# Side-chain swaps in an antibody against a Rap1a-domain protein

The surface this antibody Fv covers is a patch of helices and adjoining loops on a Rap1a immunity protein domain-containing protein from Chromatiaceae. All structures and binding changes here come from computer prediction, not laboratory measurement.

Target sequence: MMKTHALPLALLCAATLASQGAGATDEASFRFDTTANLYEVCALTEDSPGFVVANQACRAFIEATVQYHDEISARRKLKRLVCYPKGTTIEDGKQVFIAWADRQSDDAKLMAEQPVVGLVRALAAKYPCERR

Starting antibody: VH: QVQLQQSDAELVKPGASVKISCKASGYTFTDYWMHWVKQKPEQGLEWIGYIYLKKDEIKYNEKFKGKATLTADKSSSTAYMQLNSLTSEDSAVYFCKMSGEGYWGQGTTLTVSS VL: DIVMTQSQKFMSTSLGNRVSVTCKASQNVKFFVAWFQQKPGQSPKTLIYSTRNRISGVPDRFTGSGSGTDFTLTINNVQSEDLAEYFCQQGRSLPYTFGGGTKLEIK

HC and LC mark the antibody's heavy and light chains, each numbered sequentially; residues without a chain label belong to the target. Each candidate is compared with the baseline, the best design so far.

## LC N53Y and LC Y96R

Problem: What do a tyrosine in CDR-L2 and an arginine in CDR-L3 do to the starting design?

Solution: The pair is predicted to be beneficial and becomes the baseline. LC N53 only grazes S29, whereas tyrosine packs against F30 and hydrogen-bonds to E40. LC Y96 hardly reaches D47, whereas arginine forms a salt bridge with it. HC S99 also gains a hydrogen bond to the E46 backbone. Both swaps suit their acidic neighbours, so either could contribute.

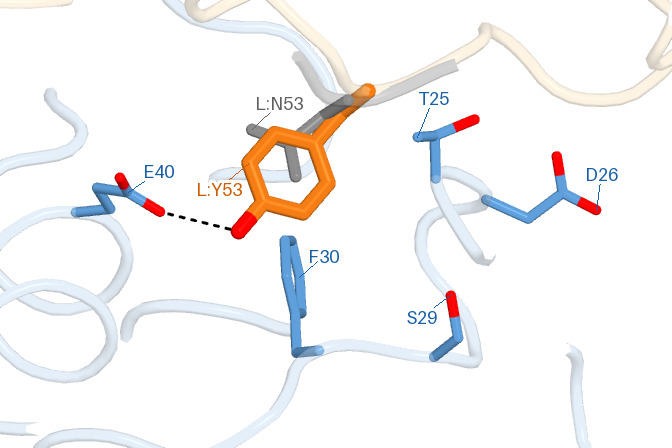
LC N53Y near F30 and E40, with the old side chain gray, the new one orange and target residues blue. Dashes in these pictures mark polar contacts in a single prediction; the description keeps to bonds found in a majority of the models.

## LC F31L, LC I55L and LC R96Y

Problem: How do two leucines fare alongside a return to tyrosine at LC 96?

Solution: The candidate is predicted to bind far worse. It has no reliable pose, so only the old contacts offer clues: LC F31 against Y39 and E40, LC I55 against P49, and LC R96 with D47. Losing the ring or the charge could be costly.

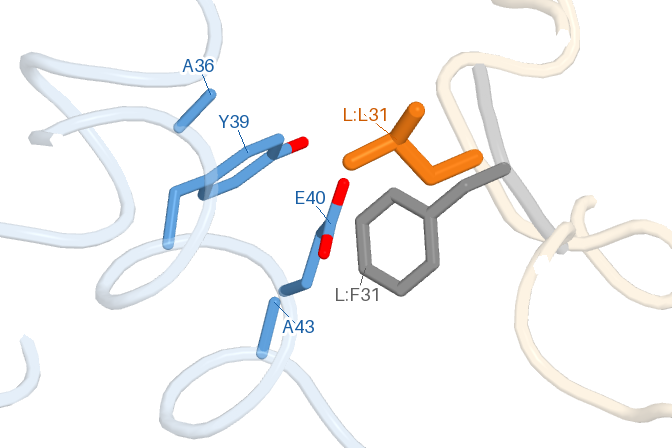
LC F31L beside Y39, E40 and A43.

## HC G100M, LC R52E and LC R54N

Problem: What follows from enlarging a CDR-H3 glycine and replacing two CDR-L2 arginines?

Solution: A large predicted loss follows, with no dependable placement. LC R52E turns the salt-bridge partner of E40 into a like charge, a plausible cause. However, LC R54's hydrogen bond to T25 is also at stake, and methionine may alter the loop near P49.

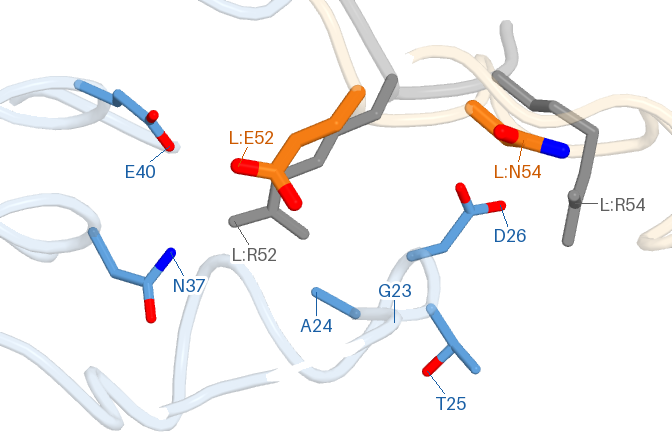
LC R52E and LC R54N near T25, D26 and E40.

## LC Y49V and LC R92N

Problem: How do smaller side chains fare in the framework and CDR-L3?

Solution: They are predicted to be strongly deleterious, and the pose is uncertain. Valine lacks the ring that LC Y49 lays against P49, and asparagine cannot reproduce LC R92's salt bridge with D102. Their effects cannot be separated here.

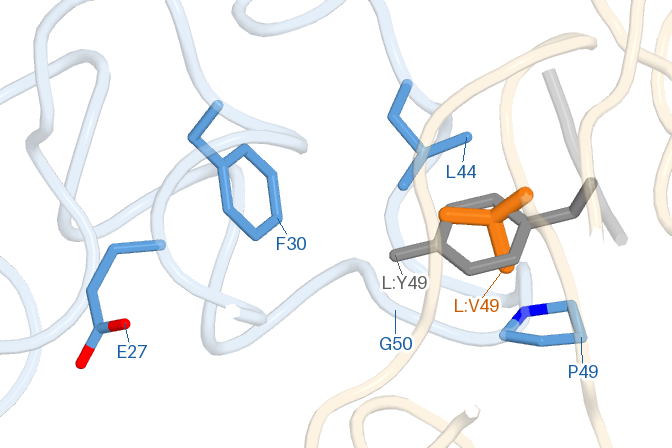
LC Y49V near F30, L44 and P49.

## LC F31W, LC Y53F and LC R54K

Problem: What happens when three residues become close chemical relatives?

Solution: The swaps are predicted to diminish binding sharply, leaving no trustworthy pose. Phenylalanine lacks the hydroxyl that LC Y53 offers E40, tryptophan may fit poorly against Y39, and lysine may miss T25. Even conservative swaps change shape and hydrogen bonding.

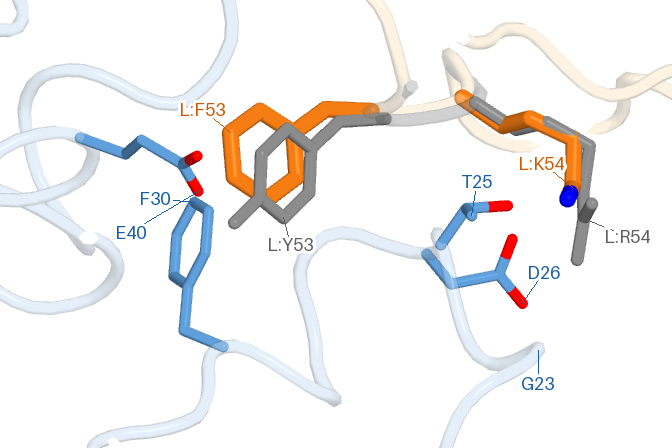
LC Y53F and LC R54K laid onto the baseline pose, near T25, F30 and E40.

## HC S99Y and LC F32W

Problem: What does added aromatic bulk do in CDR-H3 and CDR-L1?

Solution: It is predicted to be harmful. In the baseline, HC S99 sits against D47 and bonds to the E46 backbone, while LC F32 rests on A43. Crowding is possible, but the candidate's placement is too uncertain to show it.

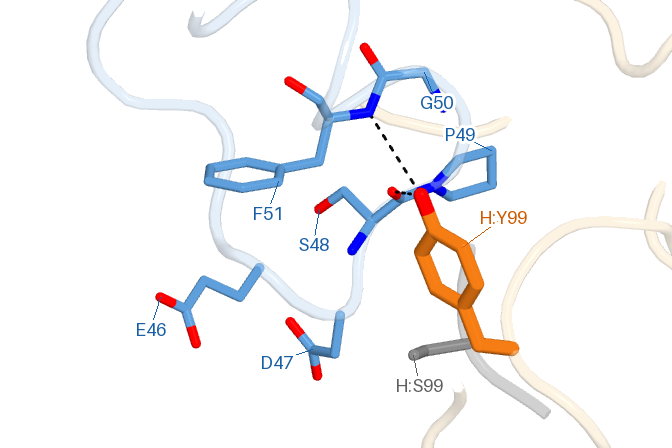
HC S99Y beside the target loop from E46 to F51.

## HC S99T, LC Y49M and LC R92T

Problem: How do two threonines and a framework methionine compare with the baseline?

Solution: They bring a large predicted loss, without a settled pose. As in the LC Y49V candidate, both the ring on P49 and the charge facing D102 are removed. Threonine's added branch at HC 99 may also fit poorly beside D47.

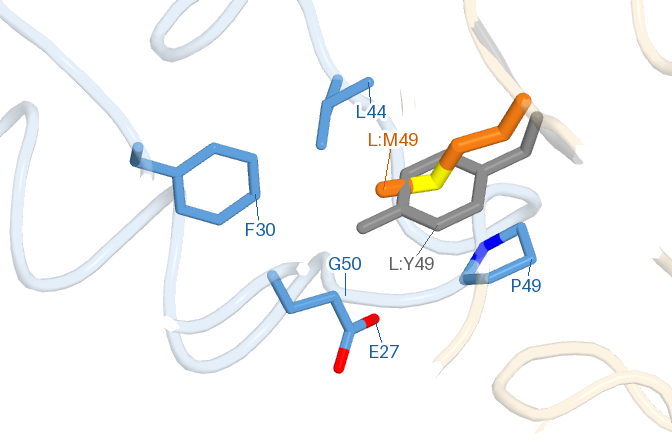
LC Y49M laid onto the baseline pose, near L44 and P49.

## HC G100N, LC Y53H and LC R54V

Problem: What does asparagine in CDR-H3 do alongside histidine and valine in CDR-L2?

Solution: The set is predicted to be neutral, so the baseline stands. LC H53 only brushes F30 and E40, the other new residues make no lasting contact, and the hydrogen bonds to T25 and the E46 backbone disappear. The contacts do not explain why these losses are tolerated.

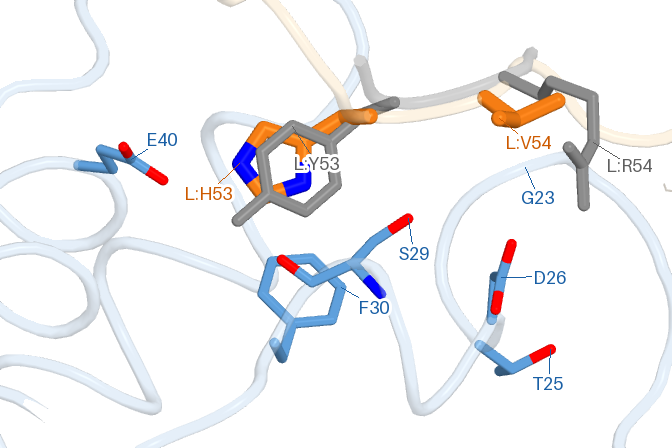
LC Y53H and LC R54V near T25, F30 and E40.

## HC K55R and LC R54F

Problem: What comes of arginine in CDR-H2 and phenylalanine in CDR-L2?

Solution: This candidate is predicted to bind worse. HC R55 keeps the salt bridge with E46, while LC F54 gives up the T25 hydrogen bond and merely skims D26. The valine candidate also loses that bond, so its loss alone is an unconvincing explanation.

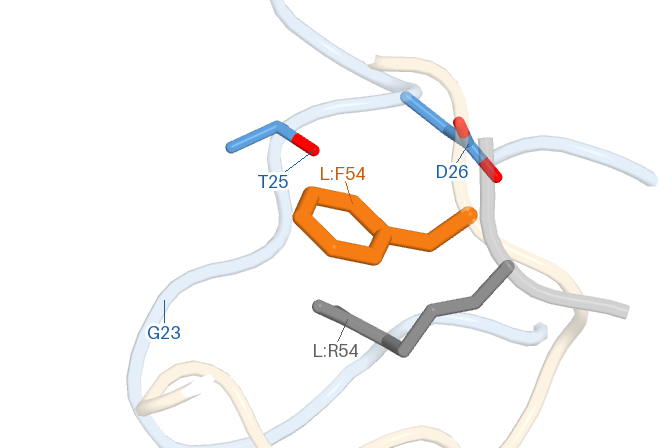
LC R54F near G23, T25 and D26.

## HC W33Y, HC H35N and LC Y49W

Problem: How do two aromatic exchanges fare with asparagine in CDR-H1?

Solution: They are predicted to be harmless, though not adopted. HC Y33 keeps the packing on E46 and D47 and adds a hydrogen bond to E46. LC W49 spreads beyond P49 to F30, V41, L44, G50 and A54. These additions may be offset by HC N35 losing the D47 hydrogen bond and LC I55 leaving P49.

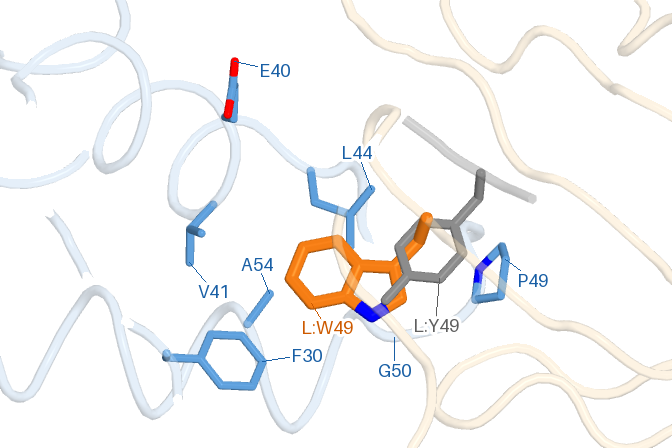
LC Y49W among F30, V41, L44, P49 and A54.

## HC Y52K, HC G100L and LC N28W

Problem: What do lysine, leucine and tryptophan do across three loops?

Solution: The combination is predicted to be neutral and is set aside. In a shifted pose, HC L100 packs against D47 and bonds to it through its backbone, and LC W28 reaches D102. Meanwhile, HC 52's packing and HC K55's salt bridge with E46 vanish, suggesting an even trade.

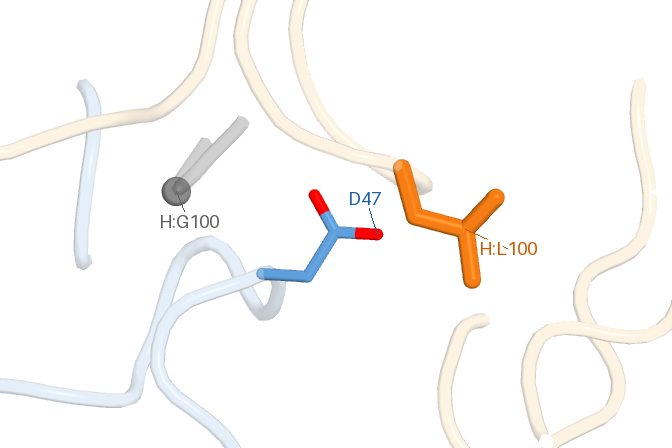
HC G100L beside D47, with the old binder laid onto the new pose.

## LC F32L, LC Y49F and LC R92F

Problem: What happens with nonpolar replacements at three light-chain positions?

Solution: They yield a predicted gain and a new baseline. The pose shifts: LC L32 meets L44 instead of A43, and LC F49 extends from P49 to F30, L44, G50 and A54. Better hydrophobic packing may be responsible. LC F92 has no persistent contact, so its predecessor's salt bridge with D102 appears dispensable here.

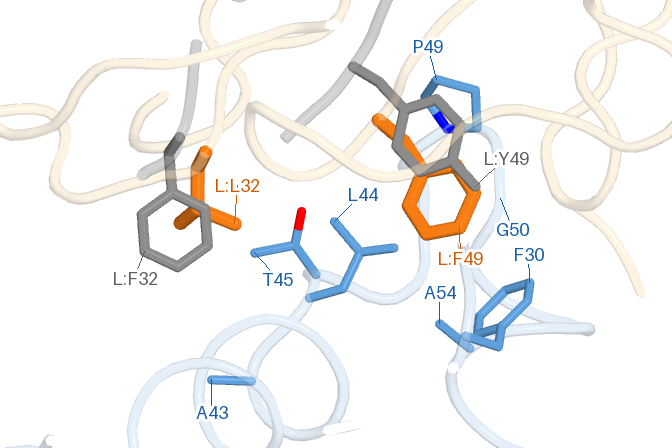
LC Y49F and LC F32L near F30, A43, L44 and P49.

## HC W33R, HC E101N and LC R52N

Problem: How does redistributing charge across both chains affect the design?

Solution: It is predicted to be very harmful, and no credible pose emerges. LC R52's salt bridge with E40 is removed, as is HC W33's ring against E46 and D47. HC E101 has little contact to lose. Adding arginine near acidic residues evidently guarantees nothing.

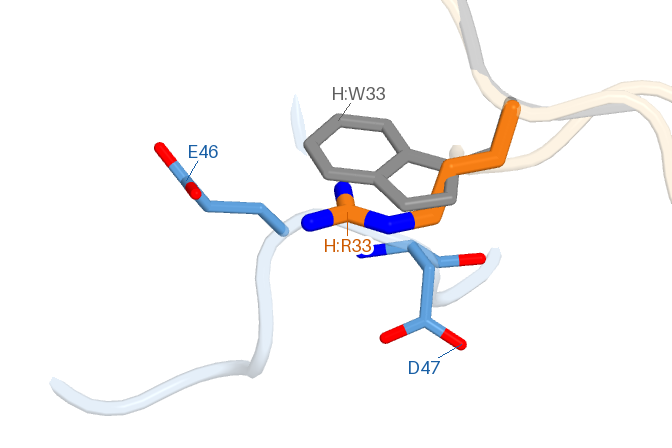
HC W33R laid onto the baseline pose, beside E46 and D47.

## HC Y50D, LC R52P and LC Y53P

Problem: What do an aspartate in CDR-H2 and adjacent prolines in CDR-L2 do?

Solution: The candidate is predicted to bind much worse, with its placement unresolved. Aspartate may repel D47, against which HC Y50 packs. The prolines remove the salt bridge and hydrogen bond that LC R52 and LC Y53 make to E40, and may distort the loop.

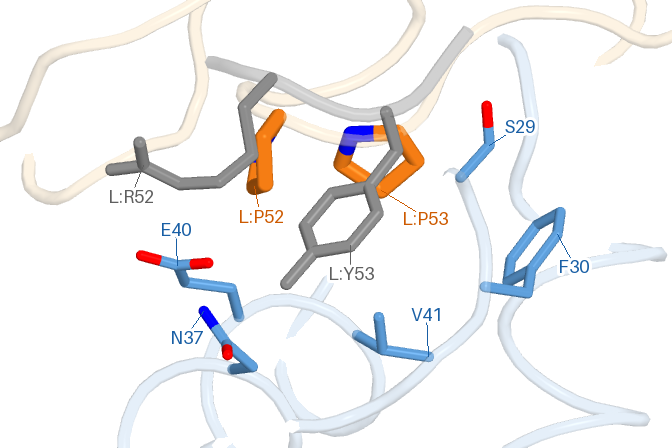
LC Y53P and LC R52P laid onto the baseline pose, near N37, E40 and V41.

## LC A34L, LC Y53N and LC R54N

Problem: How does leucine in CDR-L1 fare with two asparagines in CDR-L2?

Solution: The result is a predicted loss. Neither asparagine holds a contact, so LC Y53's hydrogen bonds to E40 and the N37 backbone are gone. LC L34 reaches D47, but the pose moves and HC W33 and HC H35 lose their hold there, probably a poor exchange.

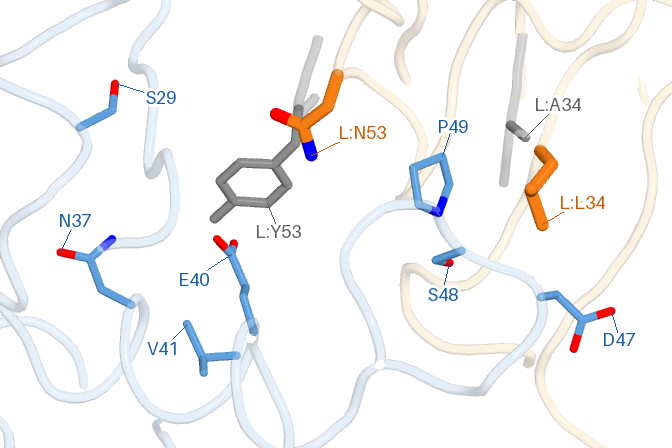
LC Y53N and LC A34L with E40, V41, D47 and P49.

## HC Y50K, LC F31Y and LC G91N

Problem: What is the effect of adding a charge, a hydroxyl and an amide?

Solution: Together they are predicted to be deleterious. HC K50 gains a salt bridge with D47, but LC Y31 loses contact with A43 and LC N91 lacks glycine's backbone hydrogen bond to T45. Which change outweighs the new bridge is unclear.

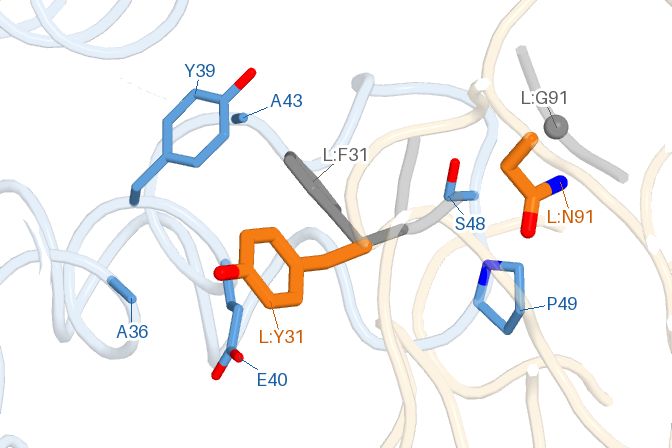
LC F31Y and LC G91N with Y39, E40, A43 and P49.

## HC W33H, LC F49Y and LC F92R

Problem: What does histidine in CDR-H1 do alongside two returns to starting residues?

Solution: The swaps are predicted to boost binding and are kept. HC H33 preserves the packing on E46 and D47, and HC Y52 gains a hydrogen bond to E46. LC Y49 covers L44, P49 and G50, though no longer F30 or A54. LC R92 regains its salt bridge with D102 as LC K30 loses its own. No single swap can take the credit.

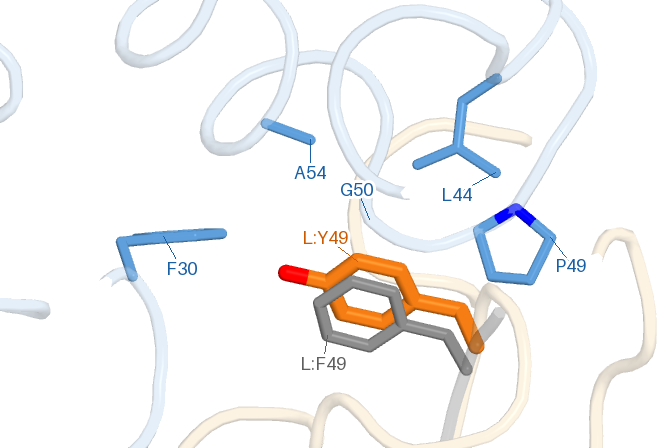
LC F49Y near F30, L44, P49 and G50.

## What this target wants from a binder

This last candidate is the best overall, differing from the start by HC W33H, LC F32L, LC N53Y and LC Y96R. It is predicted to bind far better than the starting design, with moderate confidence in the modelled interface.

Final antibody: VH: QVQLQQSDAELVKPGASVKISCKASGYTFTDYHMHWVKQKPEQGLEWIGYIYLKKDEIKYNEKFKGKATLTADKSSSTAYMQLNSLTSEDSAVYFCKMSGEGYWGQGTTLTVSS VL: DIVMTQSQKFMSTSLGNRVSVTCKASQNVKFLVAWFQQKPGQSPKTLIYSTRYRISGVPDRFTGSGSGTDFTLTINNVQSEDLAEYFCQQGRSLPRTFGGGTKLEIK

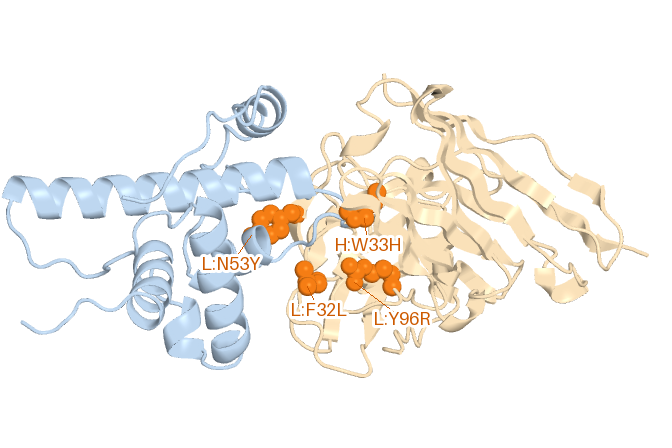
The whole final complex, with the target pale blue, the binder pale orange and side chains that differ from the start as orange spheres.

The predictions favor well-placed positive charges facing the target's acids: LC R52 at E40, HC K55 at E46, LC R96 at D47 and, less critically, LC R92 at D102. Rings at HC 33, HC 35, HC 50 and HC 52 surround E46 and D47, supplying packing and hydrogen bonds.

They also favor an aromatic at LC 49 over P49, leucine at LC 32 against L44, and phenylalanine at LC 31 against Y39. Tyrosine at LC 53 both packs on F30 and hydrogen-bonds to E40.

They disfavor combinations that replace LC R52, remove the LC 49 ring, enlarge HC S99 or LC F32, or put acids opposite E40 or D47. Because every candidate combines swaps, these preferences for individual positions remain inferences.